The target is a DUF2218 domain-containing protein from Mycobacteriales.

Target sequence: MTHTVESVAVVQLDRAARYGKQLVSHLGRRTGSDWSQDDGSGWIDLDGGRATVAVENDGLALRLEAPHEDLDRLENVLGGHLARFVAVPAFSVVWTRSDNTAGSRQQNA

Starting nanobody, numbered sequentially rather than by an antibody scheme: QVQLVESGGGLVQAGGSLRLSCAASGSVVSKYAMGWYRQAPGKQRELVAAIFSNGFTFYADSVKGRFTLSRDNAKNTVYLQMNSLKPEDTAVYYCNVRGRREYWGQGTQVTVSS

The predicted pose of the binder on its target:
């Protein structure tokens, strides 16, 4: 049975399209991805789940769809890499889940 | 600054429907993520539904299939159609827009009696 949960994070950051493309390209090298410059969005096949990354007006929207047991791992993969690429102190990614369980957090020092 | 005004709340019996509206004073509905949150007495506020600027929608599992979020860009308004209401949907419902700053409405009470 495939019982998936959605998890979303919205972050504010400058140069969102640049970071979004970087994130999608980096994480998708082994498993598959695509970035559409025209749409300002992309997708990533992750082991056990699927991510979408989209430019918002002032940042990025990140979306994961995966089984509940994989969400913590995948949130940390996606949010952790973004935080490392942005490399701004105190930048954080906070996840909200469709099943109302607590989402994880990735944060720079 | 952006003002958000919710309307459409009220008292309804279980199984009934309500439609909430959130009118925005600025041209923000198509530009920023907007959403509905709710807070029941003694509980933390929780996200119910959101629509992102690219049109993607997100729903809490507890409302999927019963609630539908939509927007009307010409009227600068978002709607939450709530069907098959349950007593556990009783809460104050807040509209929110998240741009450079986060803006909240005053809230509208929804009470579902059994």
């Amino acid at each position: 049975m495939t019982h998936t949960v959605e998890s979303v994070a919205v972050v504010q950051l400058d140069r969102a399209a640049r970071y979004g493309k970087q994130l999608v390209s980096h994480l998708g090298r082994r498993t598959g991805s695509d970035w559409s410059q025209d749409d300002g969005s992309g997708w990533i096949d992750l082991d056990g789940g699927r991510a979408t990354v989209a430019v918002e007006n002032d940042g990025l929207a990140l979306r994961l769809e995966a089984p509940h047991e994989d969400l913590d791992r995948l949130e940390n993969v996606l949010g952790g890499h973004l935080a490392r690429f942005v490399a701004v102190p105190a930048f954080s990614v906070v996840w909200t889940r469709s099943d109302n369980t607590a989402g994880s957090r990735q944060q720079n020092a | 600054q952006v003002q958000l005004v919710e309307s459409g709340g009220g008292l309804v019996q279980a199984g009934g429907s309500l439609r909430l509206s959130c009118a925005a004073s600025g041209s923000v509905v198509s530009k920023y993520a907007m959403g509905w949150y709710r807070q029941a007495p003694g509980k933390q506020r929780e996200l119910v539904a959101a629509i992102f600027s690219n049109g993607f929608t997100f729903y809490a599992d507890s409302v999927k299939g019963r609630f539908t979020l939509s927007r009307d860009n010409a009227k600068n308004t978002v709607y939450l159609q709530m069907n098959s209401l349950k007593p556990e949907d009783t809460a104050v419902y807040y509209c929110n827009v998240r741009g450079r700053r986060e803006y909240w409405g005053q809230g509208t009470q929804v009470t579902v009696s059994s």

Every structure and binding outcome here comes from prediction, not measurement.

Problem: How does the nanobody fare with F56→E/G99→H, in CDR2 and CDR3?

Solution: It is expected to be a weaker binder. In the starting design, F56 grazes target R63, and G99 lies at the edge of target Q12 and D58. The variant has no reliable pose, so contacts cannot explain the loss, and neither swap can be singled out. The starting sequence remains the working design.

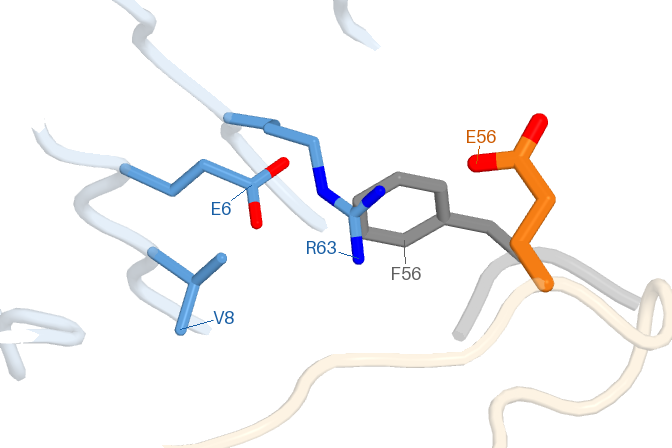
F56→E near target E6, V8 and R63, with the old side chain gray, the new one orange and target residues blue. In every panel, a dashed line is a polar contact in that particular model; a bond that most other predictions lack is treated as absent in the text.

Problem: What does R101→G, in CDR3, do?

Solution: It is computed to be neutral. Neither arginine nor glycine keeps a lasting contact with the target, which probably explains why a long, charged side chain can go at no cost. The working design stays as it is.

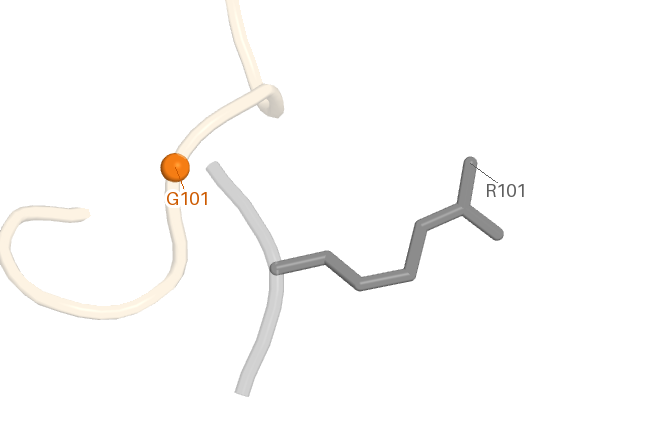
R101→G, with the old binder laid onto the new pose and no target residue close enough to draw.

Problem: What follows from F58→M/R98→H, in CDR2 and CDR3?

Solution: The pair is expected to hurt and is dropped. Binder F58 rests against target E6, V8 and S98, while R98 only brushes target Q12. A flexible methionine may cover that patch less well than a flat ring, but the variant cannot be placed with confidence, and the histidine could also be responsible.

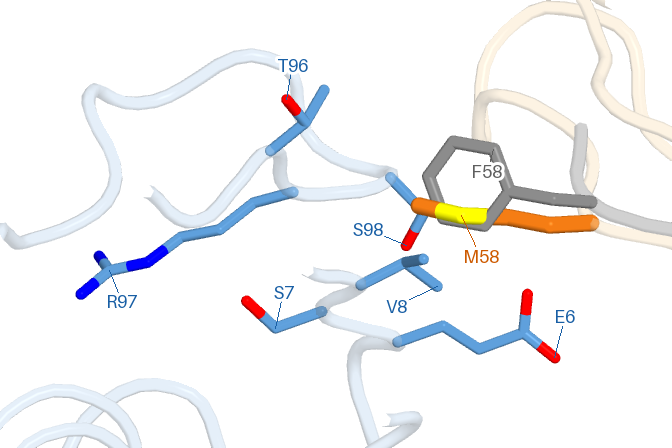
F58→M beside target E6, V8, R97 and S98.

Problem: How does R98→M, in CDR3, compare with the working design?

Solution: The variant is expected to be a much stronger binder. Where arginine only skimmed target Q12, methionine packs against target V10. An uncharged, greasy side chain plausibly suits this valine, on one of the target's strands, better than a charged one does.

Other binder residues adjust too. K31 gains a backbone-to-backbone hydrogen bond with target N57, Y32 settles against target D58 and R100 against target Q12, while F52 gives up its packing on V10. R98→M enters the working design.

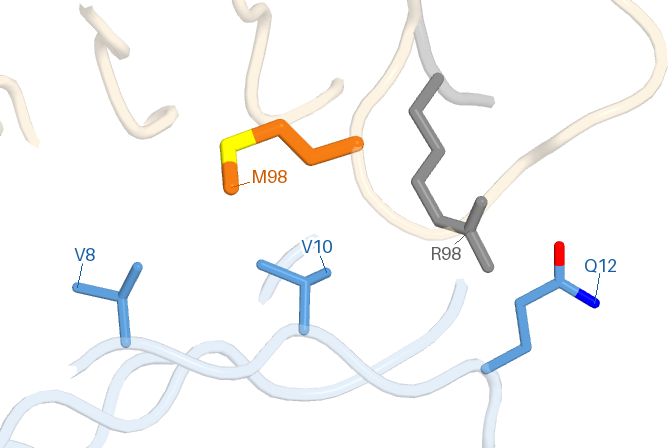
R98→M with target V8, V10 and Q12.

Problem: What is the effect of F52→Y, in CDR2?

Solution: It is computed to be strongly unfavorable, so phenylalanine stays. F52 sits on target V8 and A61, both nonpolar, and the tyrosine variant finds no dependable pose. One likely reason is that the added hydroxyl would have to shed water without gaining a good hydrogen-bond partner.

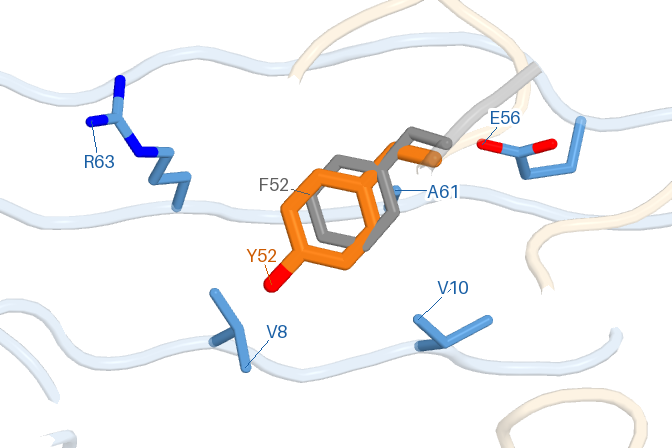
F52→Y laid onto the earlier pose, among target V8, V10, E56, A61 and R63.

Problem: How does Y32→L/R100→P, in CDR1 and CDR3, turn out?

Solution: It is expected to hurt badly and is set aside. Binder Y32 hydrogen-bonds to target N57 and packs against N57 and D58, whereas leucine only grazes target E56 and N57. Proline preserves R100's packing on target Q12 but loses the hydrogen bond to it and the salt bridge with target D58. Binder K31's backbone bond also goes. The lost polar contacts probably matter, though each swap's share is unknown.

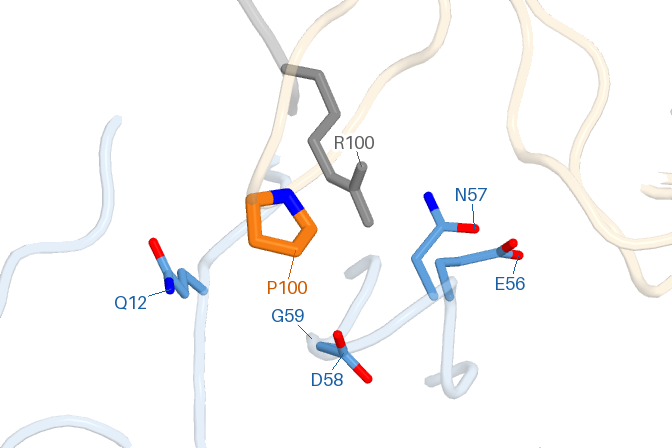
R100→P near target Q12, N57 and D58, with the old binder laid onto the new pose.

Problem: What happens with the neighboring CDR1 swaps Y32→D/A33→N?

Solution: The result is expected to be a far weaker binder and is not kept. Aspartate holds none of the tyrosine's contacts with target N57 and D58. Binder A33 had a backbone hydrogen bond to target E56, but asparagine bonds to target E6 in a different pose. Losing the ring, bringing a negative charge toward acidic residues and crowding position 33 could each contribute.

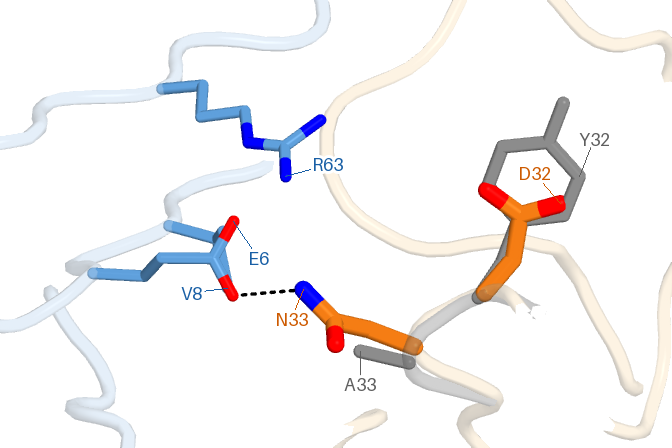
Y32→D/A33→N with target E6, V8 and R63, the old binder laid onto the new pose.

Problem: What does K31→R, in CDR1, change?

Solution: It is expected to make little difference. Arginine retains the backbone bond and packing with target N57 and adds a further hydrogen bond to it, while binder A33 gains packing on target E56. These additions bring no clear benefit, perhaps because the useful contact here runs through the backbone, which either residue supplies. Lysine stays.

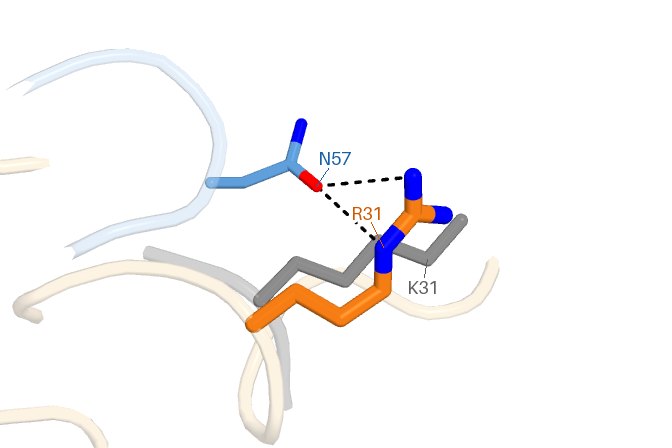
K31→R beside target N57.

Problem: How does the design respond to A33→R/F52→Y, in CDR1 and CDR2?

Solution: The pair is computed to be highly unfavorable and is discarded. Beforehand, A33's backbone bonds to target E56 and F52 lies on target V8 and A61; afterward, no trustworthy pose emerges. F52→Y already does great harm alone, so this round says little about the arginine.

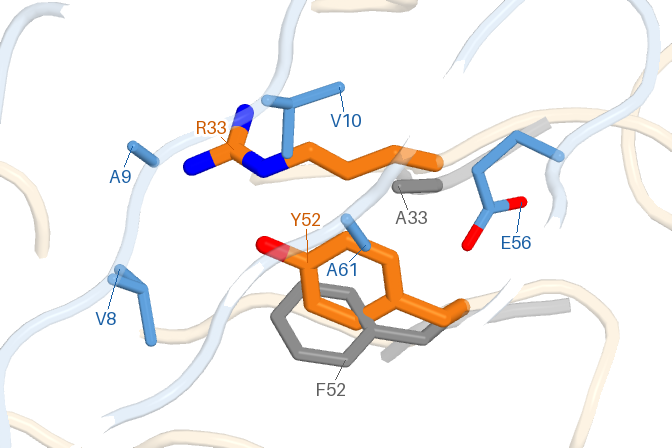
A33→R/F52→Y laid onto the earlier pose, near target V8, V10, E56 and A61.

Problem: What comes of A33→S/T57→I, in CDR1 and CDR2?

Solution: This variant is expected to be a much weaker binder and is left behind. The pose changes, and binder position 33 trades its backbone bond to target E56 for a hydrogen bond to target E6. T57 lightly touched target R63, while isoleucine has no stable partner. This round alone cannot show which swap moves the binder.

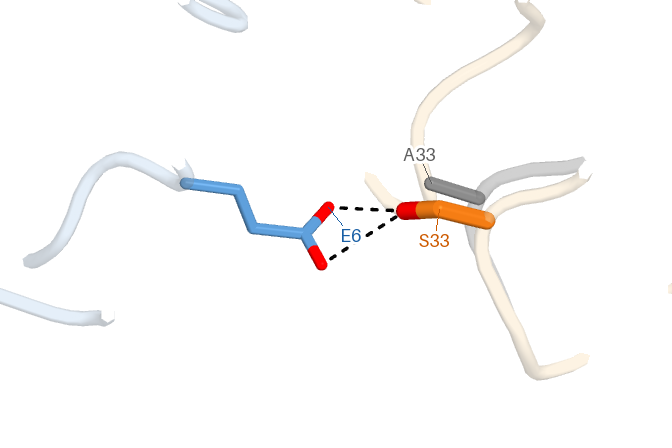
A33→S with target E6, the old binder laid onto the new pose.

Problem: Where does S53→K, in CDR2, leave the design?

Solution: It is computed to be about neutral. Serine bonds to target E56 through both backbone and side chain. Lysine keeps the backbone bond and replaces the other with packing against E56, apparently an even trade. No salt bridge appears despite the opposite charges, and the working design keeps serine.

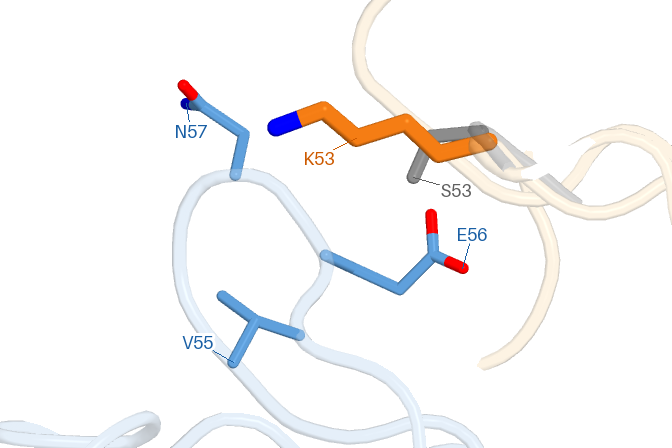
S53→K beside target V55, E56 and N57.

Problem: What does G99→A, in CDR3, do?

Solution: It is expected neither to help nor to hurt. Glycine skims target V10 and Q12, and alanine adds only a faint touch on target V11, while binder A33 picks up packing on V10. There seems to be room for a methyl group but little for it to grip. The swap is not carried forward.

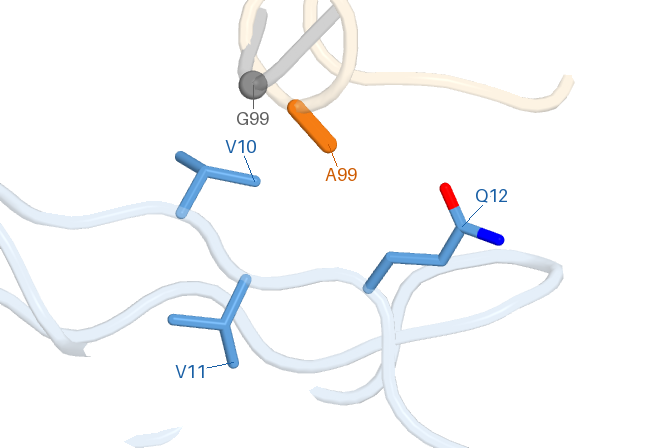
G99→A with target V10, V11 and Q12.

Problem: How does F58→Y, in CDR2, fare?

Solution: It is expected to hurt greatly, and F58 is retained. The phenylalanine lies against target E6, V8, R97 and S98, whereas the tyrosine variant has no convincing pose. The ring may fit too snugly to accept a hydroxyl at its tip, although there are no new contacts to confirm this.

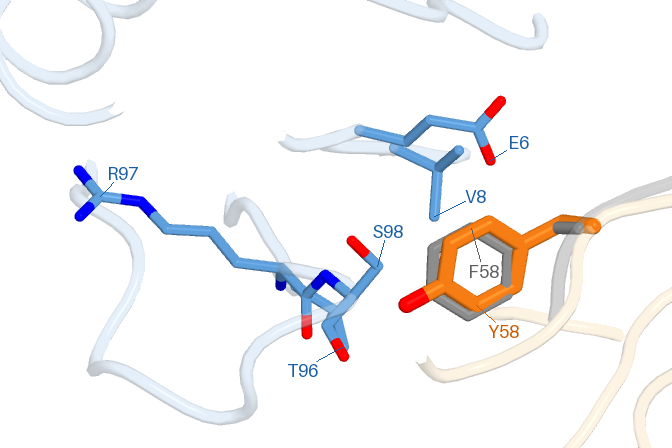
F58→Y laid onto the earlier pose, among target E6, V8, T96, R97 and S98.

Problem: What is the outcome of A33→G/R100→K, in CDR1 and CDR3?

Solution: It is computed to be very unfavorable and is rejected. Glycine loses the backbone bond to target E56 and barely reaches that residue. Lysine keeps the positive charge but neither R100's salt bridge with target D58 nor its contacts with target Q12. Binder K31's backbone bond to target N57 disappears as well. Glycine may loosen CDR1, and lysine lacks arginine's broad hydrogen-bonding head, but the effects cannot be separated.

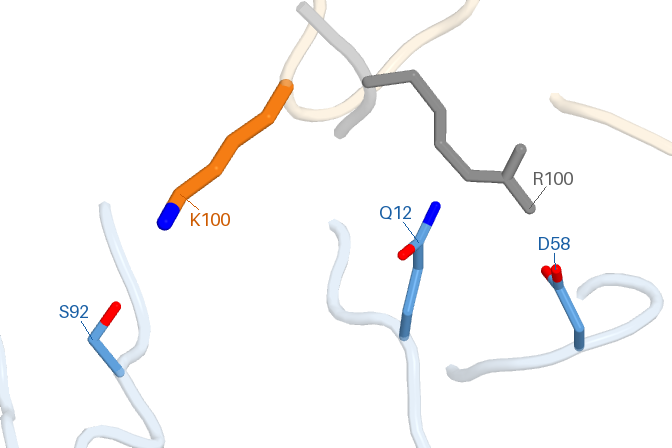
R100→K near target Q12, D58 and S92.

Problem: What happens with F56→Y/R101→G, in CDR2 and CDR3?

Solution: The variant is expected to be a stronger binder. F56 has no persistent contact in the working design, whereas tyrosine hydrogen-bonds to target E6 and packs against target R63. Binder F52 gains packing on target E56. In exchange, K31 loses its backbone bond to target N57, Y32 its packing on target D58, and D61 its packing on target D99.

Position 101 stays out of contact, and R101→G alone was neutral in the starting design, so tyrosine is the likelier cause, its hydroxyl finding a partner here. Both swaps join the working design.

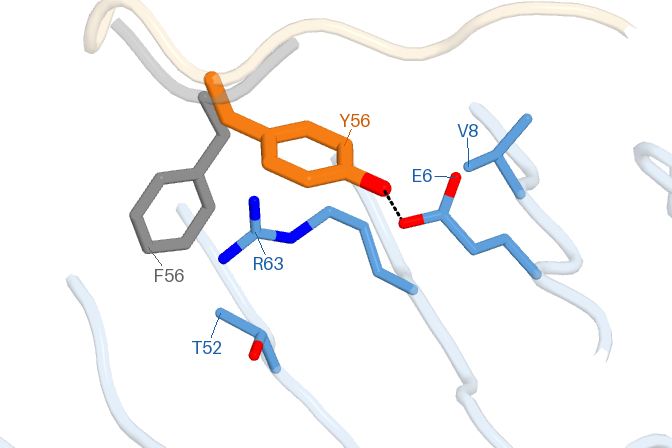
F56→Y with target E6, V8, T52 and R63.

Problem: What does A33→S, in CDR1, do by itself?

Solution: It is computed to be roughly neutral, and alanine stays. Serine keeps the backbone bond to target E56 and adds a side-chain bond to it, while packing on E56 passes from binder F52 to S53. This suggests that the earlier loss with A33→S/T57→I came from the isoleucine or the combination, though the working design has changed since.

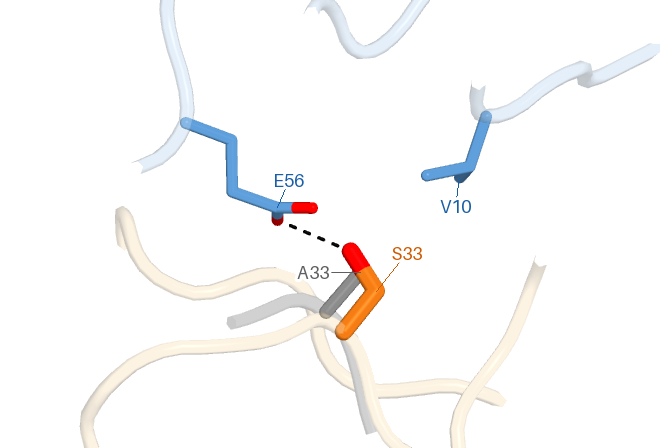
A33→S beside target V10 and E56.

Problem: How does A33→F, in CDR1, compare?

Solution: The variant is expected to be a far weaker binder and is not adopted. Phenylalanine packs against target V8, but in a different pose that lacks this position's backbone bond to target E56. Since alanine and serine both fit, the ring is probably too large for the original arrangement.

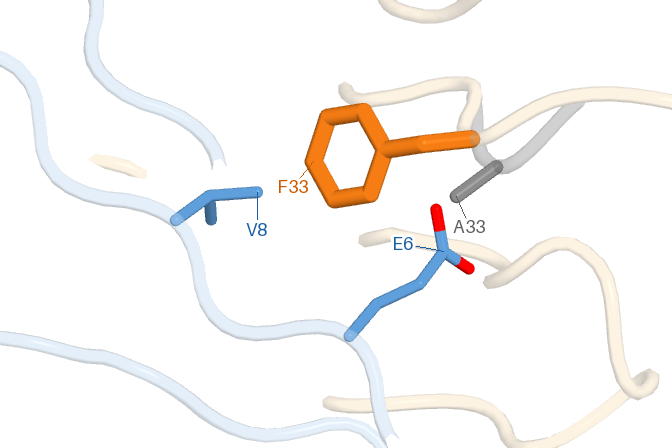
A33→F with target E6 and V8, the old binder laid onto the new pose.

The best design overall carries F56→Y/R98→M/R101→G. It is expected to be a much stronger binder than the start, and its interface is predicted with confidence.

Final sequence: QVQLVESGGGLVQAGGSLRLSCAASGSVVSKYAMGWYRQAPGKQRELVAAIFSNGYTFYADSVKGRFTLSRDNAKNTVYLQMNSLKPEDTAVYYCNVMGRGEYWGQGTQVTVSS

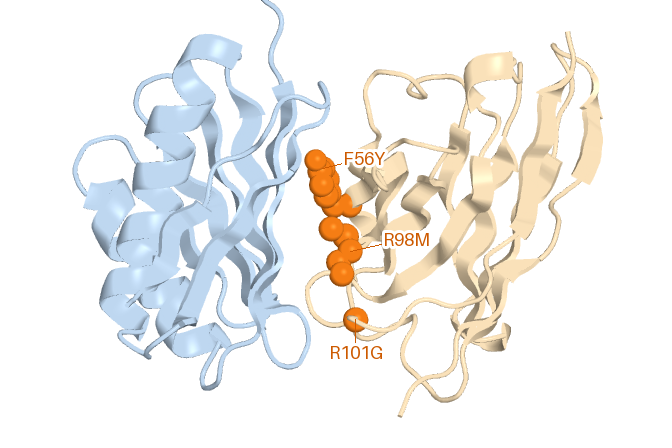
The final complex, with the target pale blue, the binder pale orange and the side chains that differ from the start as orange spheres.

For this target, the predictions favor a nonpolar center surrounded by polar contacts. In the center, binder M98 covers target V10, F52 lies on target V8, V10 and A61, and F58 spans target E6, V8, R97 and S98. Positions 52 and 58 prefer phenylalanine to tyrosine, while tyrosine appears to suit position 56, where it can bond to target E6.

Around that center, the favored design keeps Y32 on target N57, R100 between target Q12 and D58, a small residue at 33, and backbone bonds from 33 and 53 to target E56. Framework residues E46, L47 and D61 meet target N100, T96 and S98, respectively, but are untested.

The predictions argue against a hydroxyl on the ring at 52 or 58 and against bulk at 33. Less certainly, because those swaps came in pairs, they also discourage replacing binder Y32, T57 or R100.